# Replacements in an antibody Fv against UPF0235 protein GOHSU_12_00540

The target is UPF0235 protein GOHSU_12_00540, from Actinomycetes.

Target sequence: MAAAPQQIAVTVKPNSKKGPLVQTGPDGALTVYVREPATEGKANKAVGVLLAEHFGVPKSAVVLVGGATSRLKRFRIR

Starting Fv, numbered sequentially along each chain: VH: EVQLVESGGGLVQPGGSLRLSCAASGFTSNDYAIHWVRQAPGKGLEWVAGISVPLGLTYYADSVKGRFTISADTSKNTAYLQMNSLRAEDTAVYYCARRELYTPTRREYWGQGTLVTVSS VL: DIQMTQSPSSLSASVGDRVTITCRASQDVYARLAWYQQKPGKAPKLLISWASSLQSGVPSRFSGSGSGTDFTLTISSLQPEDFATYYCQQSFFFPVTFGQGTKVEIK

All structures and effects described here are computed rather than measured, and real binding may differ.

## VH S52I

What follows when isoleucine replaces this CDR-H2 serine?

Result: Predicted binding is improved. The serine has no steady contact with the target, whereas isoleucine rests against target T24, on a strand. The larger nonpolar side chain probably covers surface that serine cannot reach. This mutant becomes the parent sequence.

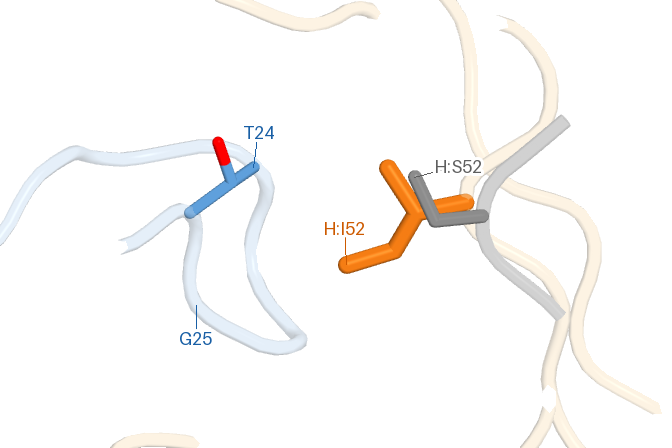
VH S52I beside target T24 and G25, with the old side chain gray, the new one orange and target residues blue. Each close-up shows one of several predicted models, with close polar atoms joined by dashes; the discussion ignores those that don't recur across predictions.

## VL S91W

How does tryptophan fare in place of this CDR-L3 serine?

Result: It is expected to hurt badly. The serine sits against target loop residue D27, and the mutant cannot be placed on the target with confidence. A likely reason is lack of room for the indole ring. The parent sequence stays.

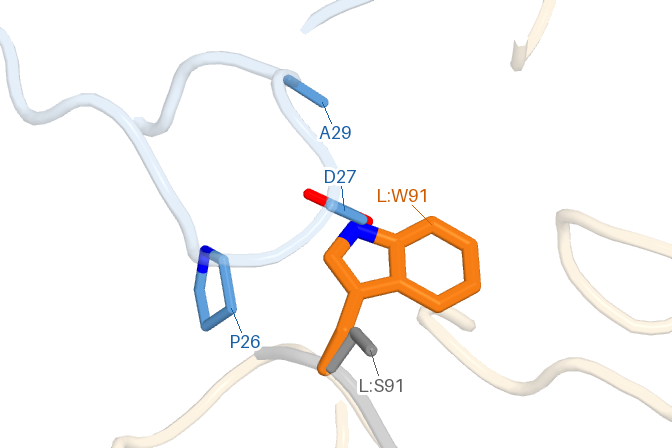
VL S91W laid onto the parent sequence's pose, with target P26, D27 and A29.

## VH D31N and VL F92D

What is the effect of asparagine in CDR-H1 together with aspartate in CDR-L3?

Result: The pair is predicted to strengthen binding. VL 92 trades packing against target T31 for a salt bridge with target K13, which loses its hydrogen bond to VL Y30. New hydrogen bonds join VL R32 to the backbone of target L30 and VL W50 to target D27. VH 31 has no steady contact in either form, so the charge pair is the likelier cause, though neither replacement is tested alone. Both enter the parent sequence.

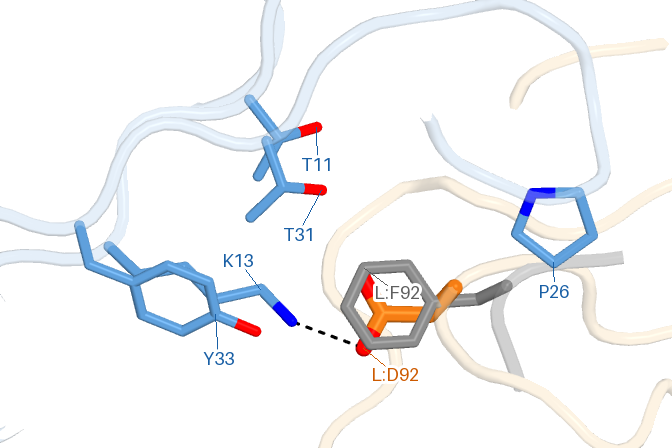
VL F92D with target T11, K13, P26, T31 and Y33.

## VH Y102H

Does exchanging this CDR-H3 tyrosine for histidine matter?

Result: Predicted binding is essentially unchanged. Histidine gives up the hydrogen bond and packing with target T24, but still lies against target L30 and also meets target F55. The main-chain hydrogen bond to target G28 persists, which may help explain why either ring serves. The parent sequence keeps tyrosine.

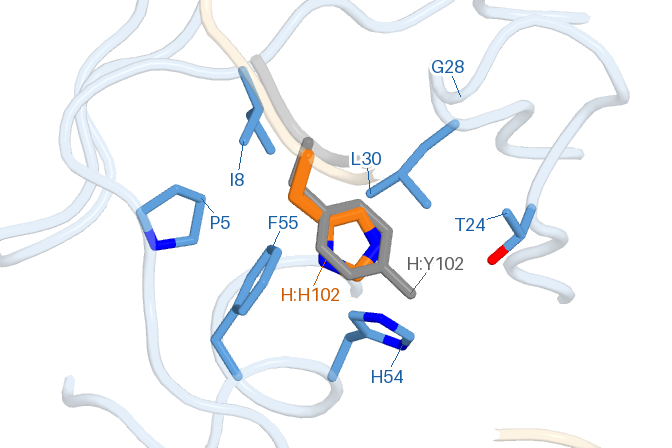
VH Y102H among target residues including T24, G28, L30 and F55.

## VH H35M

What happens when this CDR-H1 histidine becomes methionine?

Result: Predicted affinity is far lower. Histidine both touches target P26 and hydrogen-bonds to its backbone. No reliable complex emerges with methionine, plausibly because it offers bulk without a side-chain hydrogen-bond donor. Histidine is retained.

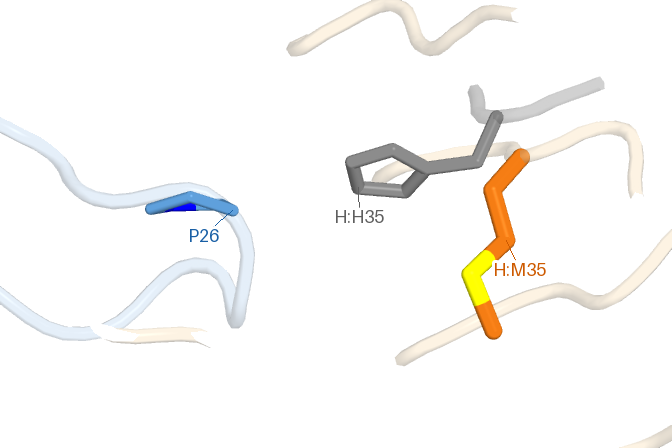
VH H35M beside target P26.

## VH E100R and VL S91H

How does a charge reversal in CDR-H3 combine with histidine in CDR-L3?

Result: Together they are predicted to weaken binding greatly. In the parent sequence, VH E100 only grazes target D27 and G28, while VL S91 nestles against target P26 and D27. The mutant's binding position is uncertain. Crowding at VL 91 would fit the tryptophan result, but the charge reversal may also contribute. Neither is kept.

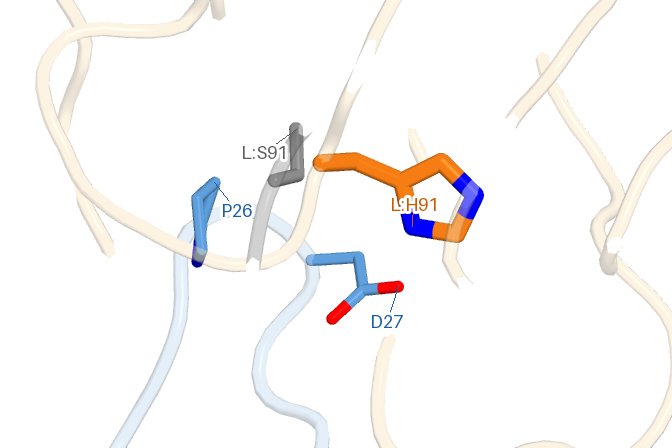
VL S91H with target P26 and D27.

## VH L55Y

What does tyrosine do in place of this CDR-H2 leucine?

Result: Predicted affinity stays about level. Leucine brushes target T24, whereas tyrosine forms a hydrogen bond with target H54, on a helix. That bond may be worth little more than the bonds to water it displaces. Leucine remains.

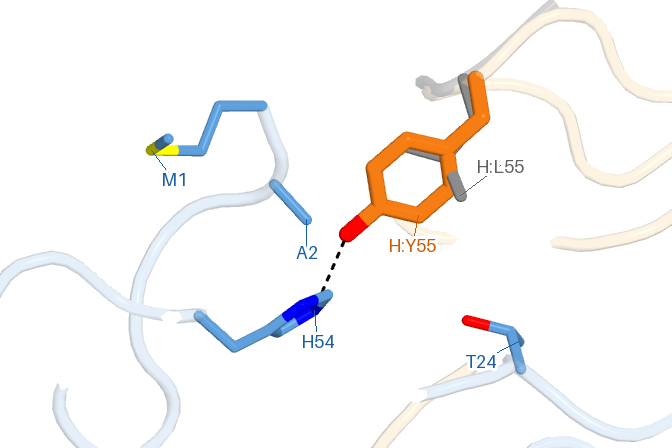
VH L55Y with target M1, A2, T24 and H54.

## VH H35D

How does aspartate compare with histidine at this CDR-H1 position?

Result: It is predicted to impair binding severely. The hydrogen bond and packing with target P26 both vanish. VL R32 also loses its hydrogen bond to target T11 and its packing against target D27 and A29. Alongside the methionine mutant, this suggests that the site needs histidine's combination of shape and hydrogen bonding. The parent sequence stands.

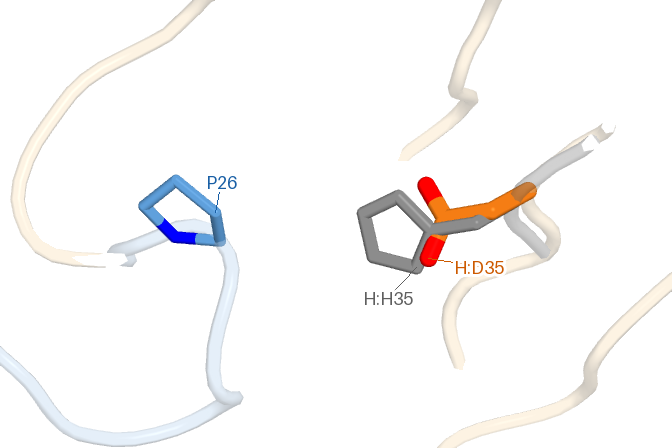
VH H35D beside target P26.

## VL S91K and VL F94V

What comes of putting lysine and valine into CDR-L3?

Result: Predicted binding is sharply reduced. Both original residues lie against target P26, and VL S91 also meets target D27. The mutant yields no trustworthy arrangement from which to read contacts. Lysine may be too long despite the nearby negative charge, and valine may cover the proline poorly, but their effects cannot be separated. Both are dropped.

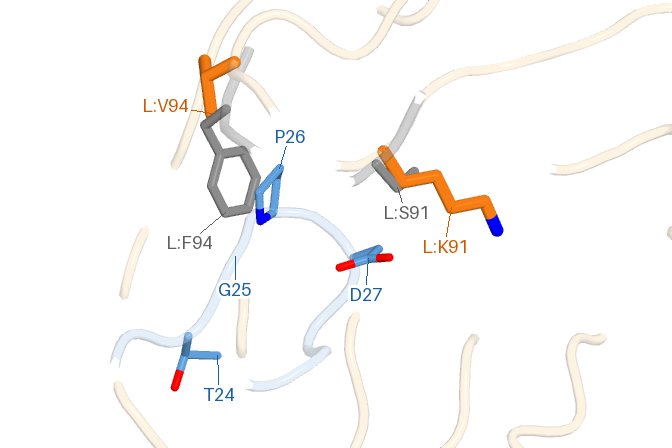
VL S91K and VL F94V with target T24, G25, P26 and D27.

## VH R106Y

What if this CDR-H3 arginine becomes tyrosine?

Result: The replacement is expected to make little difference. Tyrosine leans on target D27 as arginine does, although VL R32 stops packing against that aspartate. A positive charge therefore seems dispensable at VH 106. The parent sequence retains arginine.

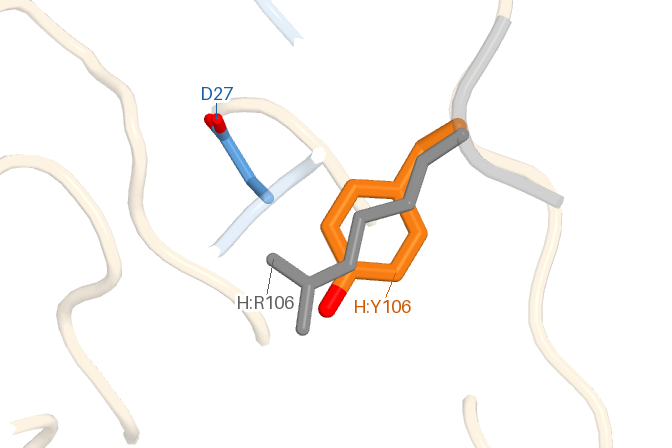
VH R106Y beside target D27.

## VL F93Y and VL F94I

How do tyrosine and isoleucine fare in place of neighboring CDR-L3 phenylalanines?

Result: Predicted affinity is much lower. VL 93 remains marginal and VL 94 still meets target P26, but the VH contacts shift. VH H35 loses its packing against target P26, VH R99 its hydrogen bond to that residue's backbone, and VH Y102 its hydrogen bond to target T24. New contacts from VH L55 and Y59 around target T24 and G25 apparently do not compensate. The ring at VL 94 may help seat the target loop, though neither replacement is isolated. Neither is carried forward.

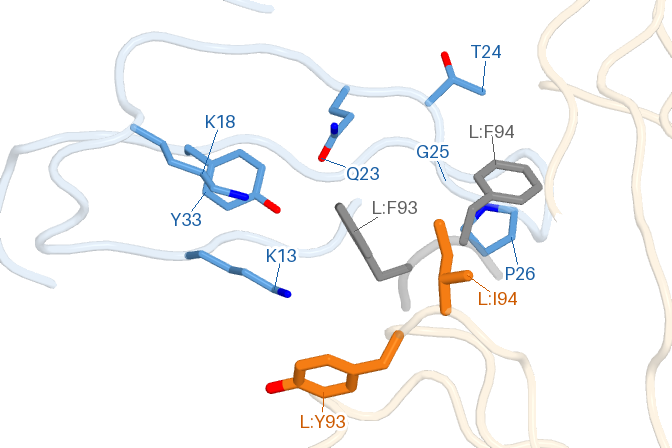
VL F93Y and VL F94I with target residues including K13, K18, T24, P26 and Y33.

## VH R99S

What follows from shortening this CDR-H3 arginine to serine?

Result: The replacement is expected to help. Arginine hydrogen-bonds to the backbone of target P26 and presses on target D27, while serine only skims P26. Elsewhere, target D27 gains packing from VL W50 and a hydrogen bond from VL S91, although packing is lost between VL R32 and target D27 and between VL S91 and target P26. Removing bulk may let the aspartate settle more favorably against VL. This mutant becomes the parent sequence.

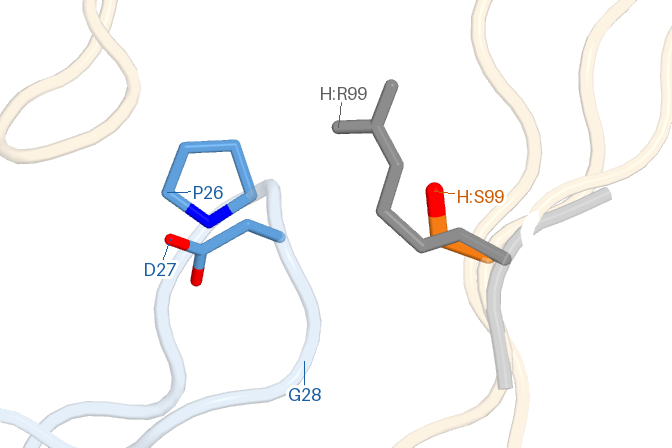
VH R99S with target P26, D27 and G28.

## VH L55A and VL Y30I

What is the effect of alanine in CDR-H2 with isoleucine in CDR-L1?

Result: Predicted binding is reduced. VH 55 loses its light touch on target T24. Isoleucine at VL 30 meets target T11, K13 and R71, as tyrosine does, and VL R32 regains packing against target D27. These contacts do not explain the decline or show which replacement causes it. The parent sequence stays.

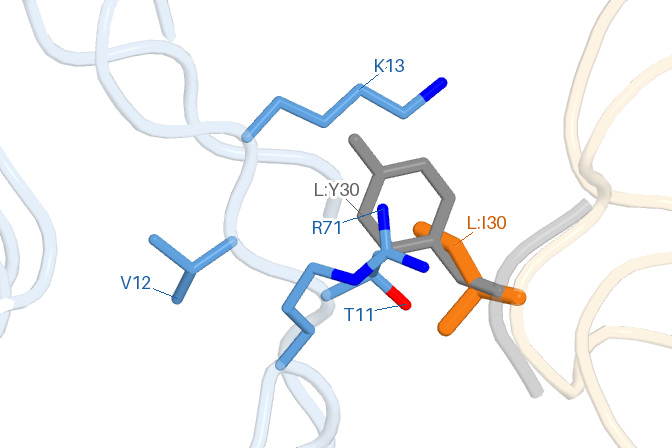
VL Y30I with target T11, V12, K13 and R71.

## VH T103I

Does it matter if this CDR-H3 threonine becomes isoleucine?

Result: Isoleucine is predicted to weaken binding. Both residues only graze the target strand from Q7 to A9. However, the backbone of VH P104 loses its hydrogen bond to target R74, and VL R32 takes over from VL W50 in packing against target D27. The larger side chain may nudge CDR-H3 out of position. Threonine is kept.

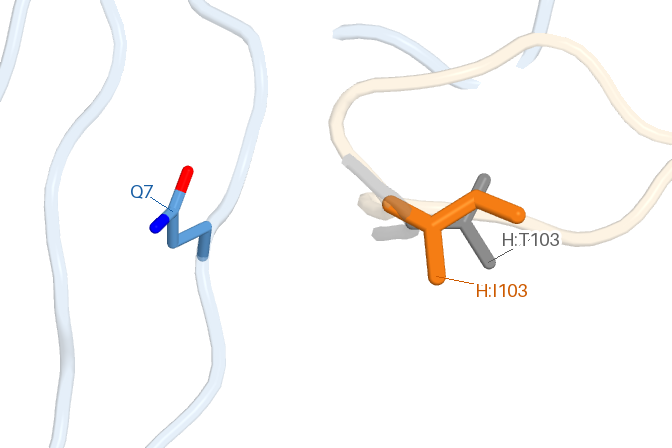
VH T103I beside target Q7.

## VH R106N

How does asparagine compare with arginine at this CDR-H3 position?

Result: It is expected to hurt greatly. Arginine lies against target D27, and with asparagine no dependable complex is modelled. Since tyrosine is tolerated here in an earlier parent sequence, lost reach or packing surface is a likelier explanation than lost charge. Arginine stays.

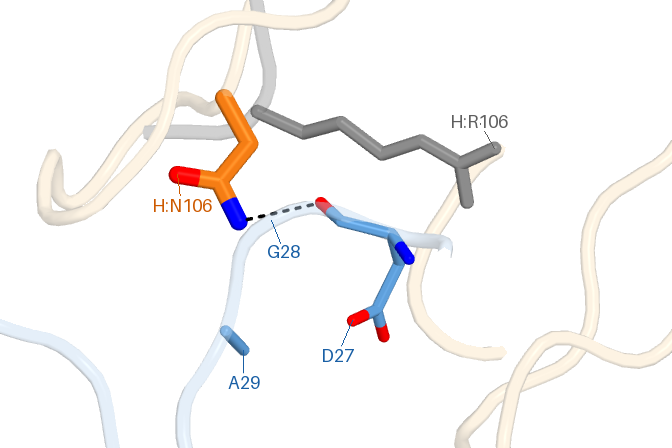
VH R106N with target D27, G28 and A29.

## VL F93W

What happens when this CDR-L3 phenylalanine becomes tryptophan?

Result: Predicted binding is about the same. Phenylalanine has only glancing contact with target K18 and Y33, while tryptophan rests on target Q23. The position seems peripheral enough to accept a larger ring without benefiting from it. The replacement is not adopted.

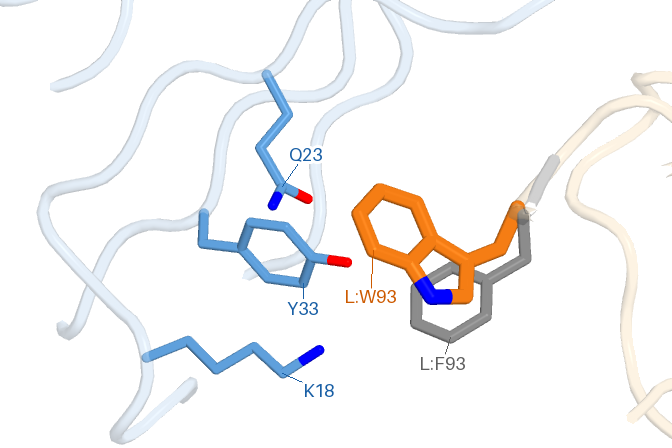
VL F93W with target K18, Q23 and Y33.

## VH T103S

What does serine do in place of this CDR-H3 threonine?

Result: Predicted affinity hardly moves. Serine keeps the same faint contacts with target Q7, I8, A9 and G28. Set beside the isoleucine mutant, this suggests that a small polar residue suits the position, with or without threonine's methyl group. The parent sequence is unaltered.

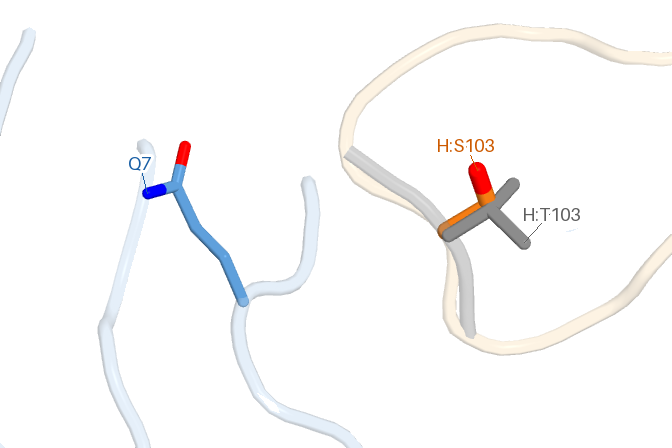
VH T103S beside target Q7.

## VL R32L and VL D92Y

How does leucine in CDR-L1 combine with tyrosine in CDR-L3?

Result: The pair is predicted to impair binding greatly. VL R32 forms a salt bridge with target D27 and hydrogen bonds to target T11, T31 and the backbone of A29 and L30. Nonpolar leucine makes only faint contacts. At VL 92, the salt bridge with target K13 gives way to a hydrogen bond, and VH P104 also loses its bond to target R74.

A new salt bridge from VH R106 to target D27 and packing of VL A31 against target L72 do not appear to offset this. Losing the arginine network probably matters most, but neither replacement is tested alone. Both are discarded.

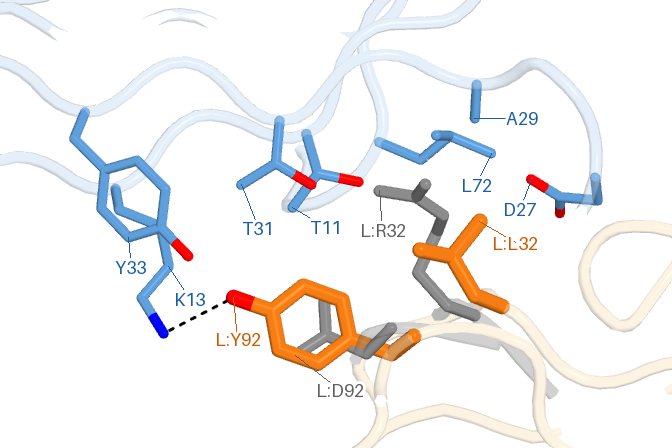
VL R32L and VL D92Y with target residues including T11, K13, D27, A29 and T31.

## The final sequence

The best design carries VH D31N, S52I and R99S together with VL F92D. Its predicted binding is much improved over the start, and its interface is modelled with moderate confidence.

Final Fv: VH: EVQLVESGGGLVQPGGSLRLSCAASGFTSNNYAIHWVRQAPGKGLEWVAGIIVPLGLTYYADSVKGRFTISADTSKNTAYLQMNSLRAEDTAVYYCARSELYTPTRREYWGQGTLVTVSS VL: DIQMTQSPSSLSASVGDRVTITCRASQDVYARLAWYQQKPGKAPKLLISWASSLQSGVPSRFSGSGSGTDFTLTISSLQPEDFATYYCQQSDFFPVTFGQGTKVEIK

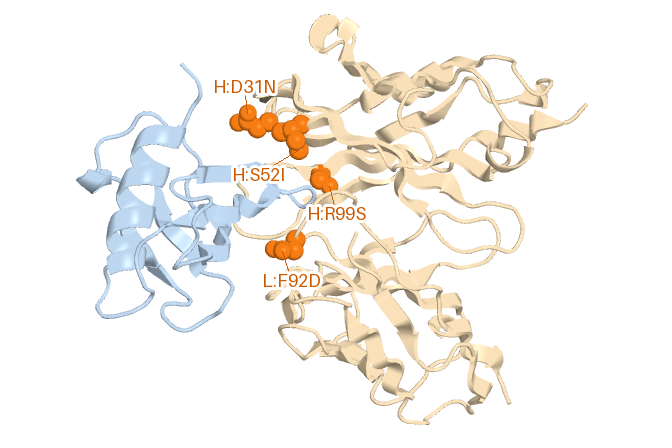
The whole final complex, with the target pale blue, the binder pale orange and side chains that differ from the start as orange spheres.

## What this target wants from a binder

The predictions favor a close fit around the target loop at P26 and D27. The proline is held by VH H35, which also bonds to its backbone, and by nonpolar VL F94 and V96. The aspartate is met by a small hydroxyl side chain at VL 91, tryptophan at VL 50 and a large residue, arginine or tyrosine, at VH 106. Arginine at VL 32 links this loop to the adjoining target strands, while serine is preferred to arginine at VH 99.

Around that center, the predictions favor isoleucine at VH 52 against target T24, tyrosine or histidine at VH 102 against target L30, and a small polar residue at VH 103. Aspartate at VL 92 probably helps by pairing with target K13, much as VL D28 pairs with target R71.

The predictions argue against methionine or aspartate at VH 35, bulk at VL 91, asparagine at VH 106 and isoleucine at VH 103. Aliphatic replacements of VL Y30, R32 and F94 also look risky, though that evidence comes only from paired replacements. Larger rings at VH 55 and VL 93 add contacts with no expected gain in affinity.